The target is a bacterial protein containing a cupin domain, a compact fold built mainly from β-strands. The binder is a minibinder of 92 residues. Structures and binding effects alike are computed with a model, not measured in the laboratory.

Target sequence: MKMTTTVKNAALDGSDFAPGLREYFEYRDTGVKEATGGMYAAHVIRAVAGKEVEPLWHTHTVGFQLFFVLQGWVEFEYEDIGVVRLEKGGSAFQPPNVRHRELRHSDDLEVLEIVSPAAFATSIVEEK

Starting binder sequence: GREVEEEIEEKDGDLYLYLYDPDSGTKVRILVIRDANKYPTGEPVEVYLLGADDEILDEIHEFAQSLAENGMGENEDKVYEAFEEFVEELRR

Folding the sequences together gives this model.
Amino acid sequence: MKMTTTVKNAALDGSDFAPGLREYFEYRDTGVKEATGGMYAAHVIRAVAGKEVEPLWHTHTVGFQLFFVLQGWVEFEYEDIGVVRLEKGGSAFQPPNVRHRELRHSDDLEVLEIVSPAAFATSIVEEK
Amino acid sequence: GREVEEEIEEKDGDLYLYLYDPDSGTKVRILVIRDANKYPTGEPVEVYLLGADDEILDEIHEFAQSLAENGMGENEDKVYEAFEEFVEELRR
């Protein structure tokens, strides 16, 4: 497989954030999805102030998923380890199909997310 | 086999695939985002499950991941064909 070196700087005014499926987050692309032909994706997620997350149980079909907190904080609940709080510099590796939910986050949250593959399914599931 | 009921709905260009299993009470909604450029990042397939047992949940996840990986949302006919095949597999 052929990958290309890709370099992107953040826009100083934040204009490179775009909405996603969920109203409480916006996403800044790093170009990794295109550079790797979809083997990986990496993006920065930021909170949209005044929008609240719905704390529904989720799973993702990803093979690899890493969160790394760049700013603010987020609280997750994992079925296997309970409630955790991640702050700046903190990270979480989520294995495939782990049941989890977000409980809350700071208005200024920014997180780097790295996933493989870039395309995956998210399920909203009943609490076990 | 299961006696699942199915329905497909298109709304605003996206596809909604519904499953209902009357024996277990399981209800499934699979949202397929057909336009790969509608969101610059994100998840092209979202599943909502109510009442699912562990066995049907695993099957739903495999189907949903296949839709996501194969980019089927851009081709409505492929989504319909894949869903019909999946429903028949559940009924078998």
């Amino acid at each position: 497989m052929k990958m290309t070196t890709t370099v992107k700087n953040a826009a100083l005014d934040g204009s490179d954030f775009a909405p996603g499926l969920r109203e409480y987050f916006e996403y800044r692309d790093t170009g990794v999805k295109e550079a790797t032909g979809g083997m990986y994706a990496a993006h920065v997620i930021r909170a949209v102030a005044g929008k609240e997350v719905e704390p529904l149980w989720h799973t993702h079909t990803v093979g690899f998923q890493l969160f790394f907190v760049l700013q603010g904080w987020v609280e997750f609940e994992y079925e296997d380890i309970g409630v955790v709080r991640l702050e700046k510099g903190g990270s979480a590796f989520q294995p495939p199909n782990v049941r989890h939910r977000e409980l809350r986050h700071s208005d200024d949250l920014e997180v780097l997310e790295i996933v493989s593959p870039a395309a995956f399914a998210t399920s909203i599931v009943e609490e076990k | 086999g299961r006696e699942v009921e199915e329905e497909i709905e298109e709304k605003d260009g996206d596809l909604y695939l519904y499953l209902y299993d009357p024996d277990s009470g399981t209800k499934v909604r699979i949202l397929v985002i057909r336009d790969a450029n509608k969101y610059p990042t994100g998840e092209p397939v979202e599943v909502y499950l109510l009442g699912a047992d562990d066995e049907i949940l695993d099957e739903i996840h495999e189907f949903a991941q296949s839709l996501a990986e194969n980019g089927m949302g851009e081709n409505e006919d492929k989504v319909y064909e894949a869903f019909e095949e999946f429903v028949e597999e559940l009924r078998r």

The site combines an exposed strand edge with the loops around it. The target's strand residues T122 to E126 offer backbone groups for pairing, with E126 adding a negative charge. One flanking loop, A18 to R22, brings the hydrophobic L21 and the positive R22; another, P117 to A121, brings small residues and the aromatic F120. Y27, H43 and the stretch from T59 to V62 complete the surface.

In the starting model, the binder lays its strand 4 (residues 45 to 50) along the target's strand, while the loop before it (residues 39 to 44) faces L21, R22 and Y27. Helix 1 contributes H61, Q65 and A68. Each mutant below is built on the parent sequence, the best design so far, and replaces it only if predicted to bind better.

## Mutant 1: T41D/E46R/L50R

As a result of T41D/E46R/L50R, predicted affinity increases by a large margin. In the binder's loop, T41 lies against the target's Y27 and H43; D41 keeps Y27 and hydrogen-bonds to the backbone of L21. On strand 4, E46 contacts L21 and forms a salt bridge with R22, and R46 keeps only L21. L50 hardly reaches E126, whereas R50 lies against it and forms a salt bridge. Nearby, P40 gains P19 and G20, and G42 gains backbone pairing with F120. The positive charge of R50 plausibly suits acidic E126, but the three mutations are not separated. This mutant becomes the parent sequence.

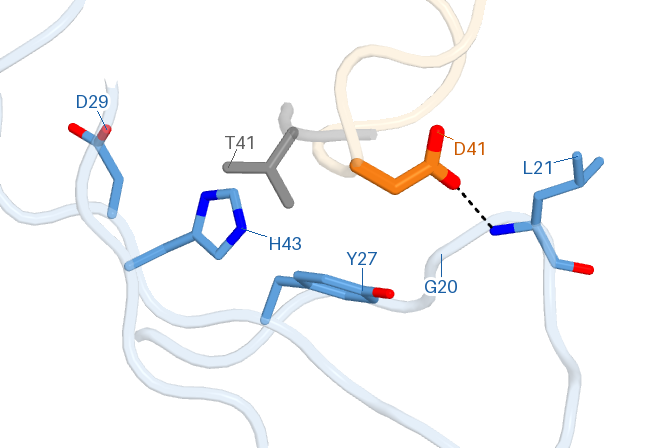
T41D in close-up, with the old side chain in gray, the new one in orange, and target residues G20, L21, Y27, D29 and H43 in blue. The close-ups each come from a single predicted structure, whose polar contacts are dashed; the text goes by what most predictions agree on, which may be fewer bonds.

## Mutant 2: L49I

Against the target, the L49I form is predicted to perform about on a par with the parent sequence. Residue 49 sits in the binder's strand 4, where its backbone pairs with the backbones of I124 and E126. I49 keeps both pairings and adds a side-chain contact with V125. Elsewhere, D41 touches L21 and A68 touches A119. The likely reason for so small an effect is that one hydrophobic side chain replaces another of similar size. The parent sequence is unchanged.

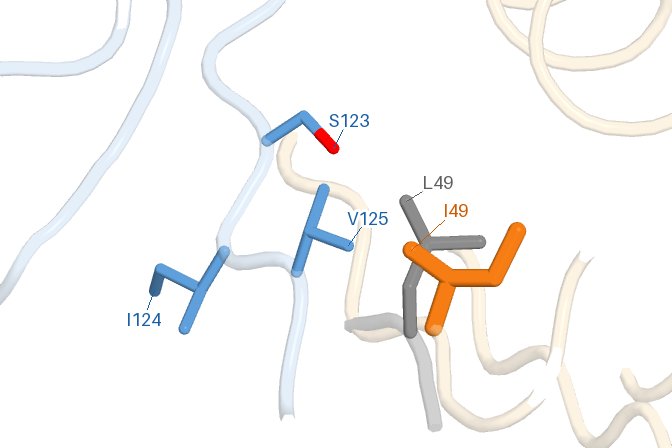
L49I in close-up beside target residues S123, I124 and V125.

## Mutant 3: V45T/Y48M/R50N

After V45T/Y48M/R50N, the binder is expected to show a large loss in affinity relative to the parent sequence. All three positions lie on strand 4. T45 preserves what V45 does, touching A121 and pairing through its backbone with T122. M48 keeps Y48's contact with I124 and adds E126. N50, however, only grazes E126 and E127, where R50 has a salt bridge with E126. D41 gains a salt bridge with R22, while H61 loses S123 and E69 loses P117. Losing the positive charge opposite E126 may contribute, though the mutations come together. The parent sequence stays.

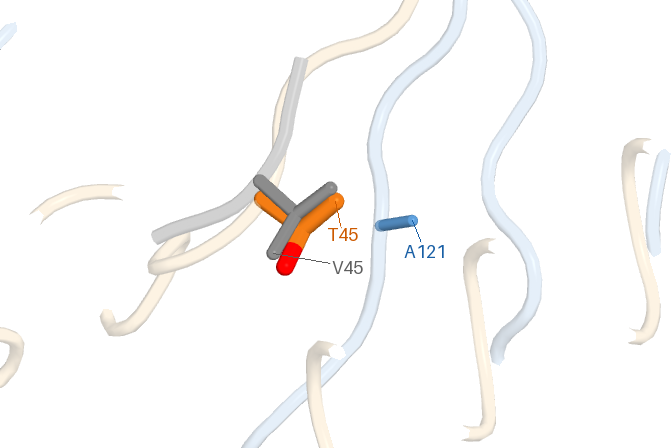
V45T in close-up beside target residue A121.

## Mutant 4: N37F/Y48W/Q65N

As a result of N37F/Y48W/Q65N, predicted affinity decreases sharply. N37, in a loop, makes only slight contact with the target's K33, and Y48 on strand 4 covers I124. Q65 on helix 1 does more: its side chain hydrogen-bonds to T61 and to the backbones of A119 and A121, and rests on T61 and F120. The model gives no reliable placement for the three new side chains, so their contacts cannot be read. Asparagine is shorter than glutamine and may not span the same partners, but the mutant does not isolate that effect. The parent sequence is kept.

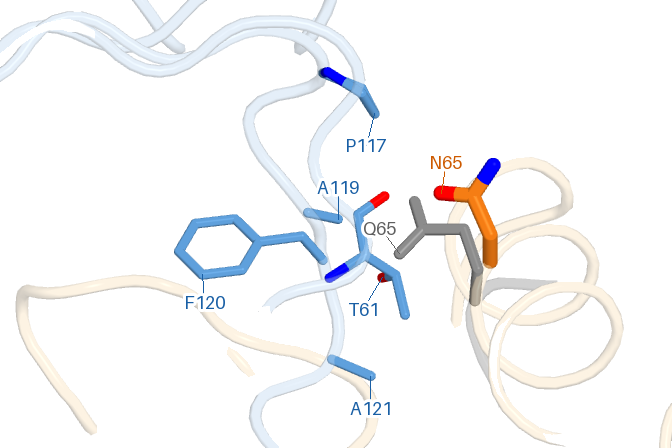
Q65N in close-up beside target residues T61, P117, A119, F120 and A121.

## Mutant 5: R50Y/H61S/Q65V

Against the target, the R50Y/H61S/Q65V form is predicted to perform far worse than the parent sequence. On strand 4, R50 holds E126 through charge and contact. On helix 1, H61 lies against T61 and S123 and hydrogen-bonds to S123, and Q65 bonds to T61 and to the A119 and A121 backbones. The positions of Y50, S61 and V65 are too uncertain to interpret. Tyrosine lacks arginine's positive charge, and valine's side chain cannot hydrogen-bond, so lost polar partnerships are a reasonable suspicion, with no single mutation to blame. The parent sequence remains.

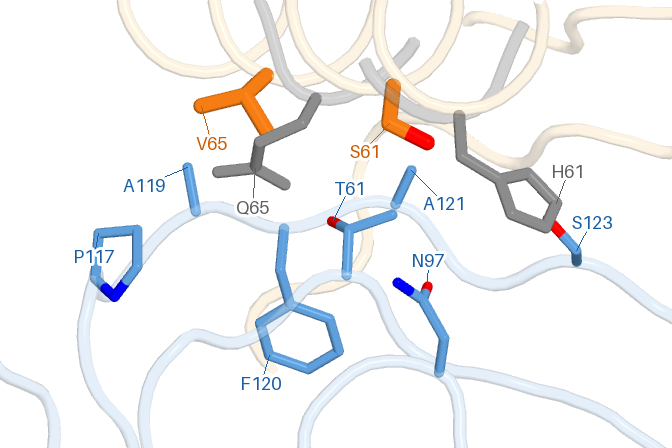
Q65V and H61S in close-up beside target residues T61, N97, P117, A119, F120, A121 and S123.

## Mutant 6: G42S

After G42S, the binder is predicted to show a plain loss in affinity relative to the parent sequence. G42 sits in the loop leading into strand 4, where its backbone pairs with that of F120. S42 loses this pairing and keeps no lasting contact with the target. P44 also leaves A119, and R46 leaves L21. D41 gains contacts with G20 and L21 and a salt bridge with R22, evidently without making up the difference. Even a small side chain may disturb the loop here, since glycine has none. The parent sequence carries on.

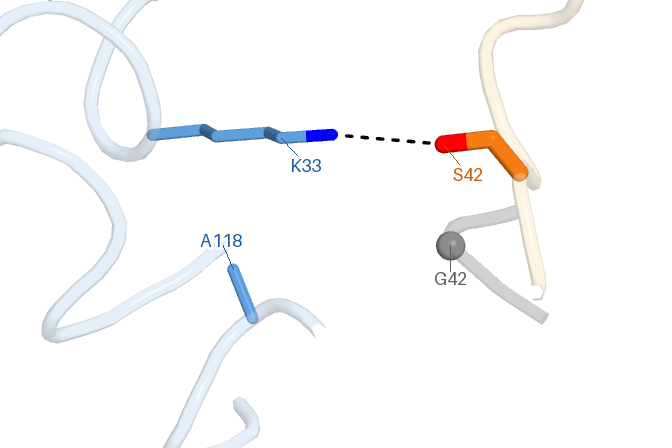
G42S in close-up beside target residues K33 and A118.

## Mutant 7: P44E

As a result of P44E, predicted affinity decreases by a large margin. P44, at the end of the same binder loop, rests on A119. E44 keeps that contact and adds a salt bridge with the target's K33 and backbone pairing with F120. The binder's I33 also gains L21, and E43 gains T122. Against this, P40 loses P19 and G20, and Q65 loses its hydrogen bond to the A119 backbone. These losses may matter, but the contacts do not fully explain so large a drop. The parent sequence is retained.

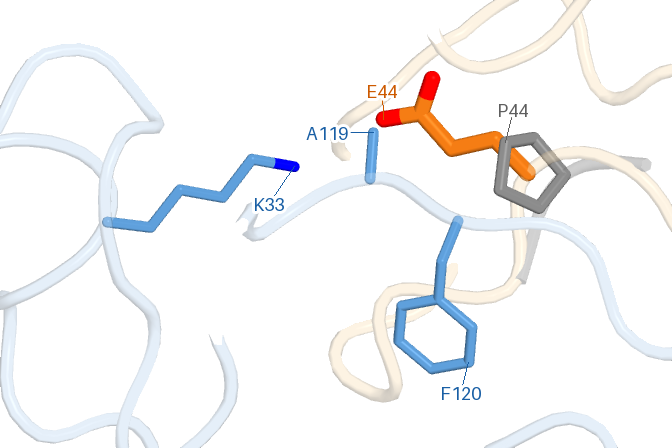
P44E in close-up beside target residues K33, A119 and F120.

## Mutant 8: V45W/A64Y/Q65H

Against the target, the V45W/A64Y/Q65H form is predicted to perform far worse than the parent sequence. V45 on strand 4 touches A121 and pairs through its backbone with T122. A64 on helix 1 comes only just within reach of A121, and neighboring Q65 engages T61, F120 and the A119 and A121 backbones. None of the replacements settles into a dependable position. Large aromatic side chains at 45 and 64 probably crowd the space near A121, although Q65H changes at the same time. The parent sequence holds its place.

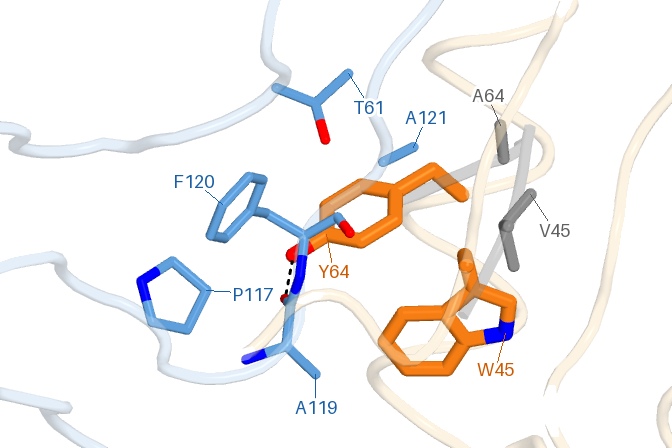
V45W and A64Y in close-up beside target residues T61, P117, A119, F120 and A121.

## Mutant 9: D41N/E43M/R50V

After D41N/E43M/R50V, the binder is expected to show a large loss in affinity relative to the parent sequence. In the loop, N41 stays against Y27 but loses D41's hydrogen bond to the L21 backbone. E43 has a salt bridge with R22, a hydrogen bond to T122 and contact with F120; M43 keeps F120 and adds only L21. On strand 4, V50 touches E126 and K128 without R50's salt bridge. P40 also loses P19 and G20. The mutations remove three binder charges, which probably leaves R22 and E126 less well matched. Their separate shares are unknown, and the parent sequence stands.

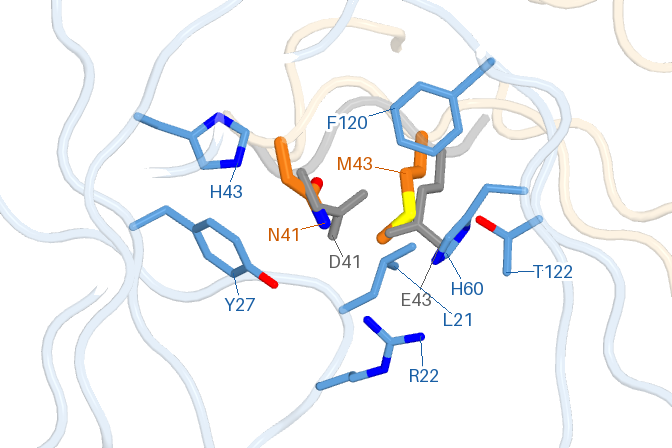
E43M and D41N in close-up beside target residues L21, R22, Y27, H43, H60, F120 and T122.

## Mutant 10: A64G

As a result of A64G, predicted affinity decreases plainly. A64 lies on helix 1, at the margin of contact with A121, and G64 is no closer. The changes appear in its neighbors: H61 no longer lies against S123, and Q65 loses both F120 and its hydrogen bond to the A119 backbone. Glycine generally makes a helix more flexible than alanine does, which may loosen the hold of these two residues. The parent sequence is not replaced.

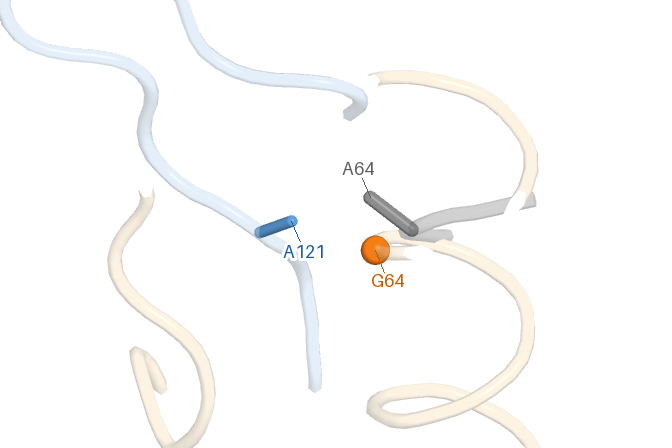
A64G in close-up beside target residue A121.

## Mutant 11: L49Q

Against the target, the L49Q form is predicted to perform roughly on a par with the parent sequence. On strand 4, Q49 retains the backbone pairing of L49 with I124 and E126. The binder's I33 and D41 gain contact with L21, while R46 loses it. A polar side chain replaces a hydrophobic one at little cost, which suggests that position 49 works mainly through its backbone. The parent sequence is still the reference.

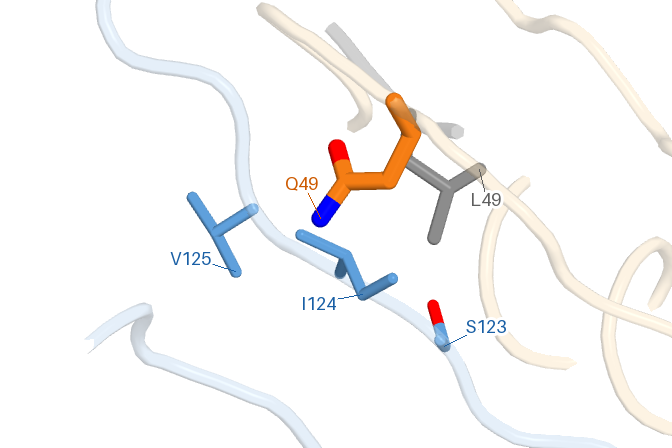
L49Q in close-up beside target residues S123, I124 and V125.

## Mutant 12: R46E/H61L/Q65E

After R46E/H61L/Q65E, the binder is predicted to show a large loss in affinity relative to the parent sequence. R46 on strand 4 lies against L21. On helix 1, H61 hydrogen-bonds to S123 and rests on T61, while Q65 bonds to T61 and to the A119 and A121 backbones. The modelled positions of all three new side chains are unreliable. Leucine's side chain cannot replace histidine's hydrogen bond to S123, which may be part of the cost, but the mutations are not separated. The parent sequence goes forward unaltered.

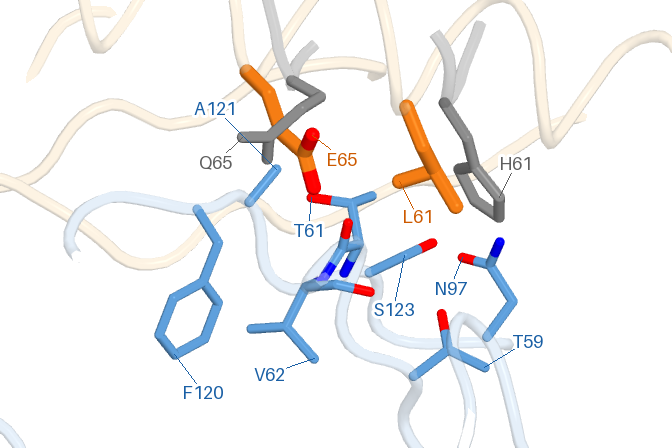
Q65E and H61L laid onto the earlier design's pose, beside target residues T59, T61, V62, N97, F120, A121 and S123.

## Mutant 13: G42F/V47R/Y48L

As a result of G42F/V47R/Y48L, predicted affinity decreases sharply. G42 in the loop pairs through its backbone with F120. On strand 4, V47 pairs likewise with T122 and I124 and lies against S123, while Y48 covers I124. No trustworthy arrangement emerges for the new side chains. Phenylalanine and arginine are much larger than the glycine and valine they replace, so crowding is a likely contributor, though it cannot be assigned to one position. The parent sequence persists.

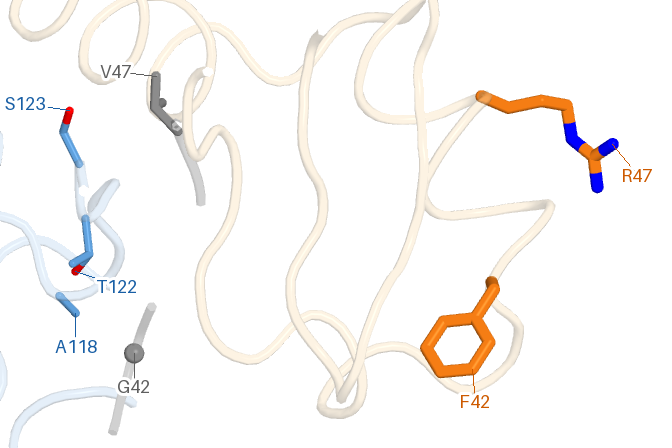
V47R and G42F laid onto the earlier design's pose, beside target residues A118, T122 and S123.

## Mutant 14: R50L/A68V/E69I

Against the target, the R50L/A68V/E69I form is predicted to perform far worse than the parent sequence. R50 on strand 4 forms the salt bridge with E126; on helix 1, A68 rests on F120 and E69 on P117. How the replacements sit is left unresolved by the model. L50 restores the starting residue and removes the positive charge facing E126, a plausible source of loss, but two helix mutations accompany it. The parent sequence is again kept.

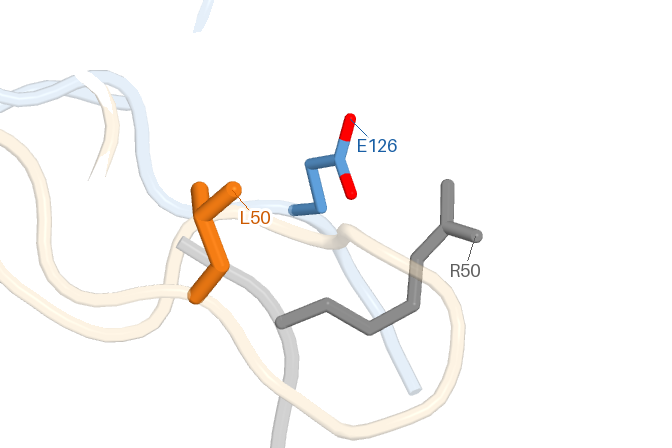
R50L laid onto the earlier design's pose, beside target residue E126.

## Mutant 15: R46K/Y48N/R50K

After R46K/Y48N/R50K, the binder is expected to show a plain gain in affinity over the parent sequence. All three positions are on strand 4. K46 makes only marginal contact with L21 and T122, and N48 with I124. K50 touches E126 and K128, without the salt bridge seen for R50. In the loop, D41 gains G20, L21 and a salt bridge with R22, while Q65 loses its hydrogen bond to the A121 backbone. Lysine keeps a positive charge near E126, which may help preserve binding, but the source of the gain is not isolated. This mutant becomes the parent sequence.

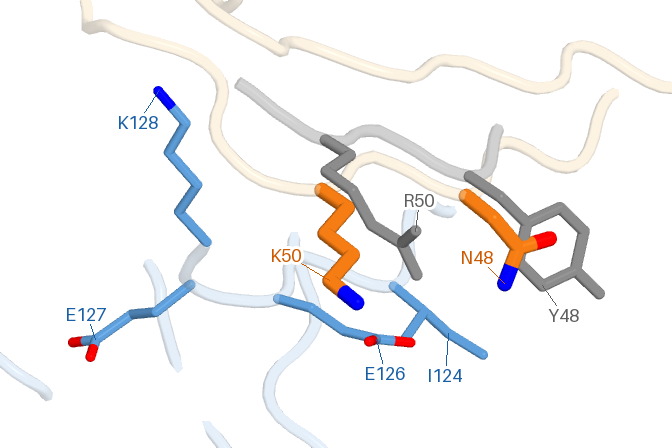
R50K and Y48N in close-up beside target residues I124, E126, E127 and K128.

## Mutant 16: D41E

As a result of D41E, predicted affinity increases plainly. In the loop, D41 already touches G20, L21 and Y27, hydrogen-bonds to Y27 and the L21 backbone, and forms a salt bridge with R22. E41 keeps all of these and adds a hydrogen bond to the R22 backbone. Glutamate carries the same charge on a longer side chain, which probably helps it reach this extra partner. This mutant becomes the parent sequence.

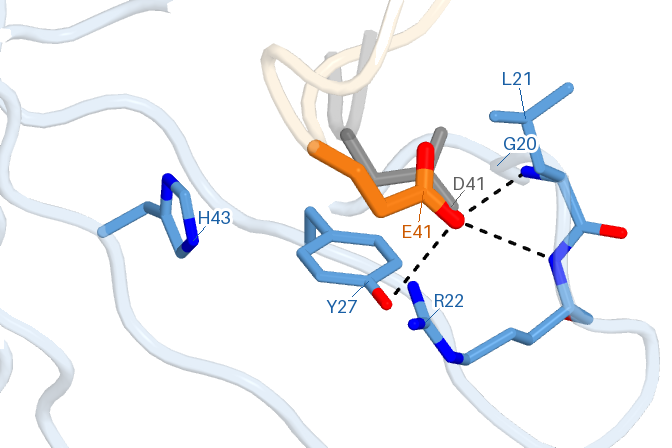
D41E in close-up beside target residues G20, L21, R22, Y27 and H43.

## The final design

The last mutant is the best design overall, with a predicted affinity far above that of the starting binder. It differs from the start by T41E, E46K, Y48N and L50K.

Final binder sequence: GREVEEEIEEKDGDLYLYLYDPDSGTKVRILVIRDANKYPEGEPVKVNLKGADDEILDEIHEFAQSLAENGMGENEDKVYEAFEEFVEELRR

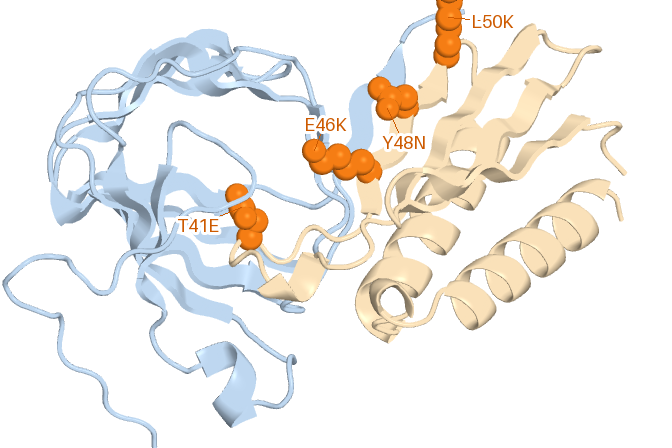
The whole final complex, with the target in pale blue, the binder in pale orange, and the side chains that differ from the start as orange spheres.

## What this target wants from a binder

The predictions favor an acidic side chain at binder position 41, facing R22, Y27 and the L21 backbone; glutamate improves on aspartate in a direct comparison. E43 also meets R22, though its only replacement, methionine, was tried alongside other mutations. Position 42 favors glycine, since serine alone weakens predicted binding, and position 44 favors proline over glutamate.

On strand 4, backbone pairing with T122, I124 and E126 runs through positions 45, 47 and 49. Position 49 tolerates leucine, isoleucine or glutamine. Valine is the safer choice at 45 and 47, although its replacements were never tested alone. Position 50 appears to want a positive charge near E126: arginine and lysine occur in the improved designs, while neutral replacements occur only in weakened combinations. Positions 46 and 48 need little direct contact in the final model.

On helix 1, H61 and Q65 supply hydrogen bonds to S123, T61 and the A119 backbone. Every combination replacing either one is predicted to lose affinity, so keeping both is prudent, if not proven. A64 is better left as alanine than changed to glycine. The predictions advise against side chains on the loop glycine, bulky groups near A121, and the loss of charges that face R22 or E126.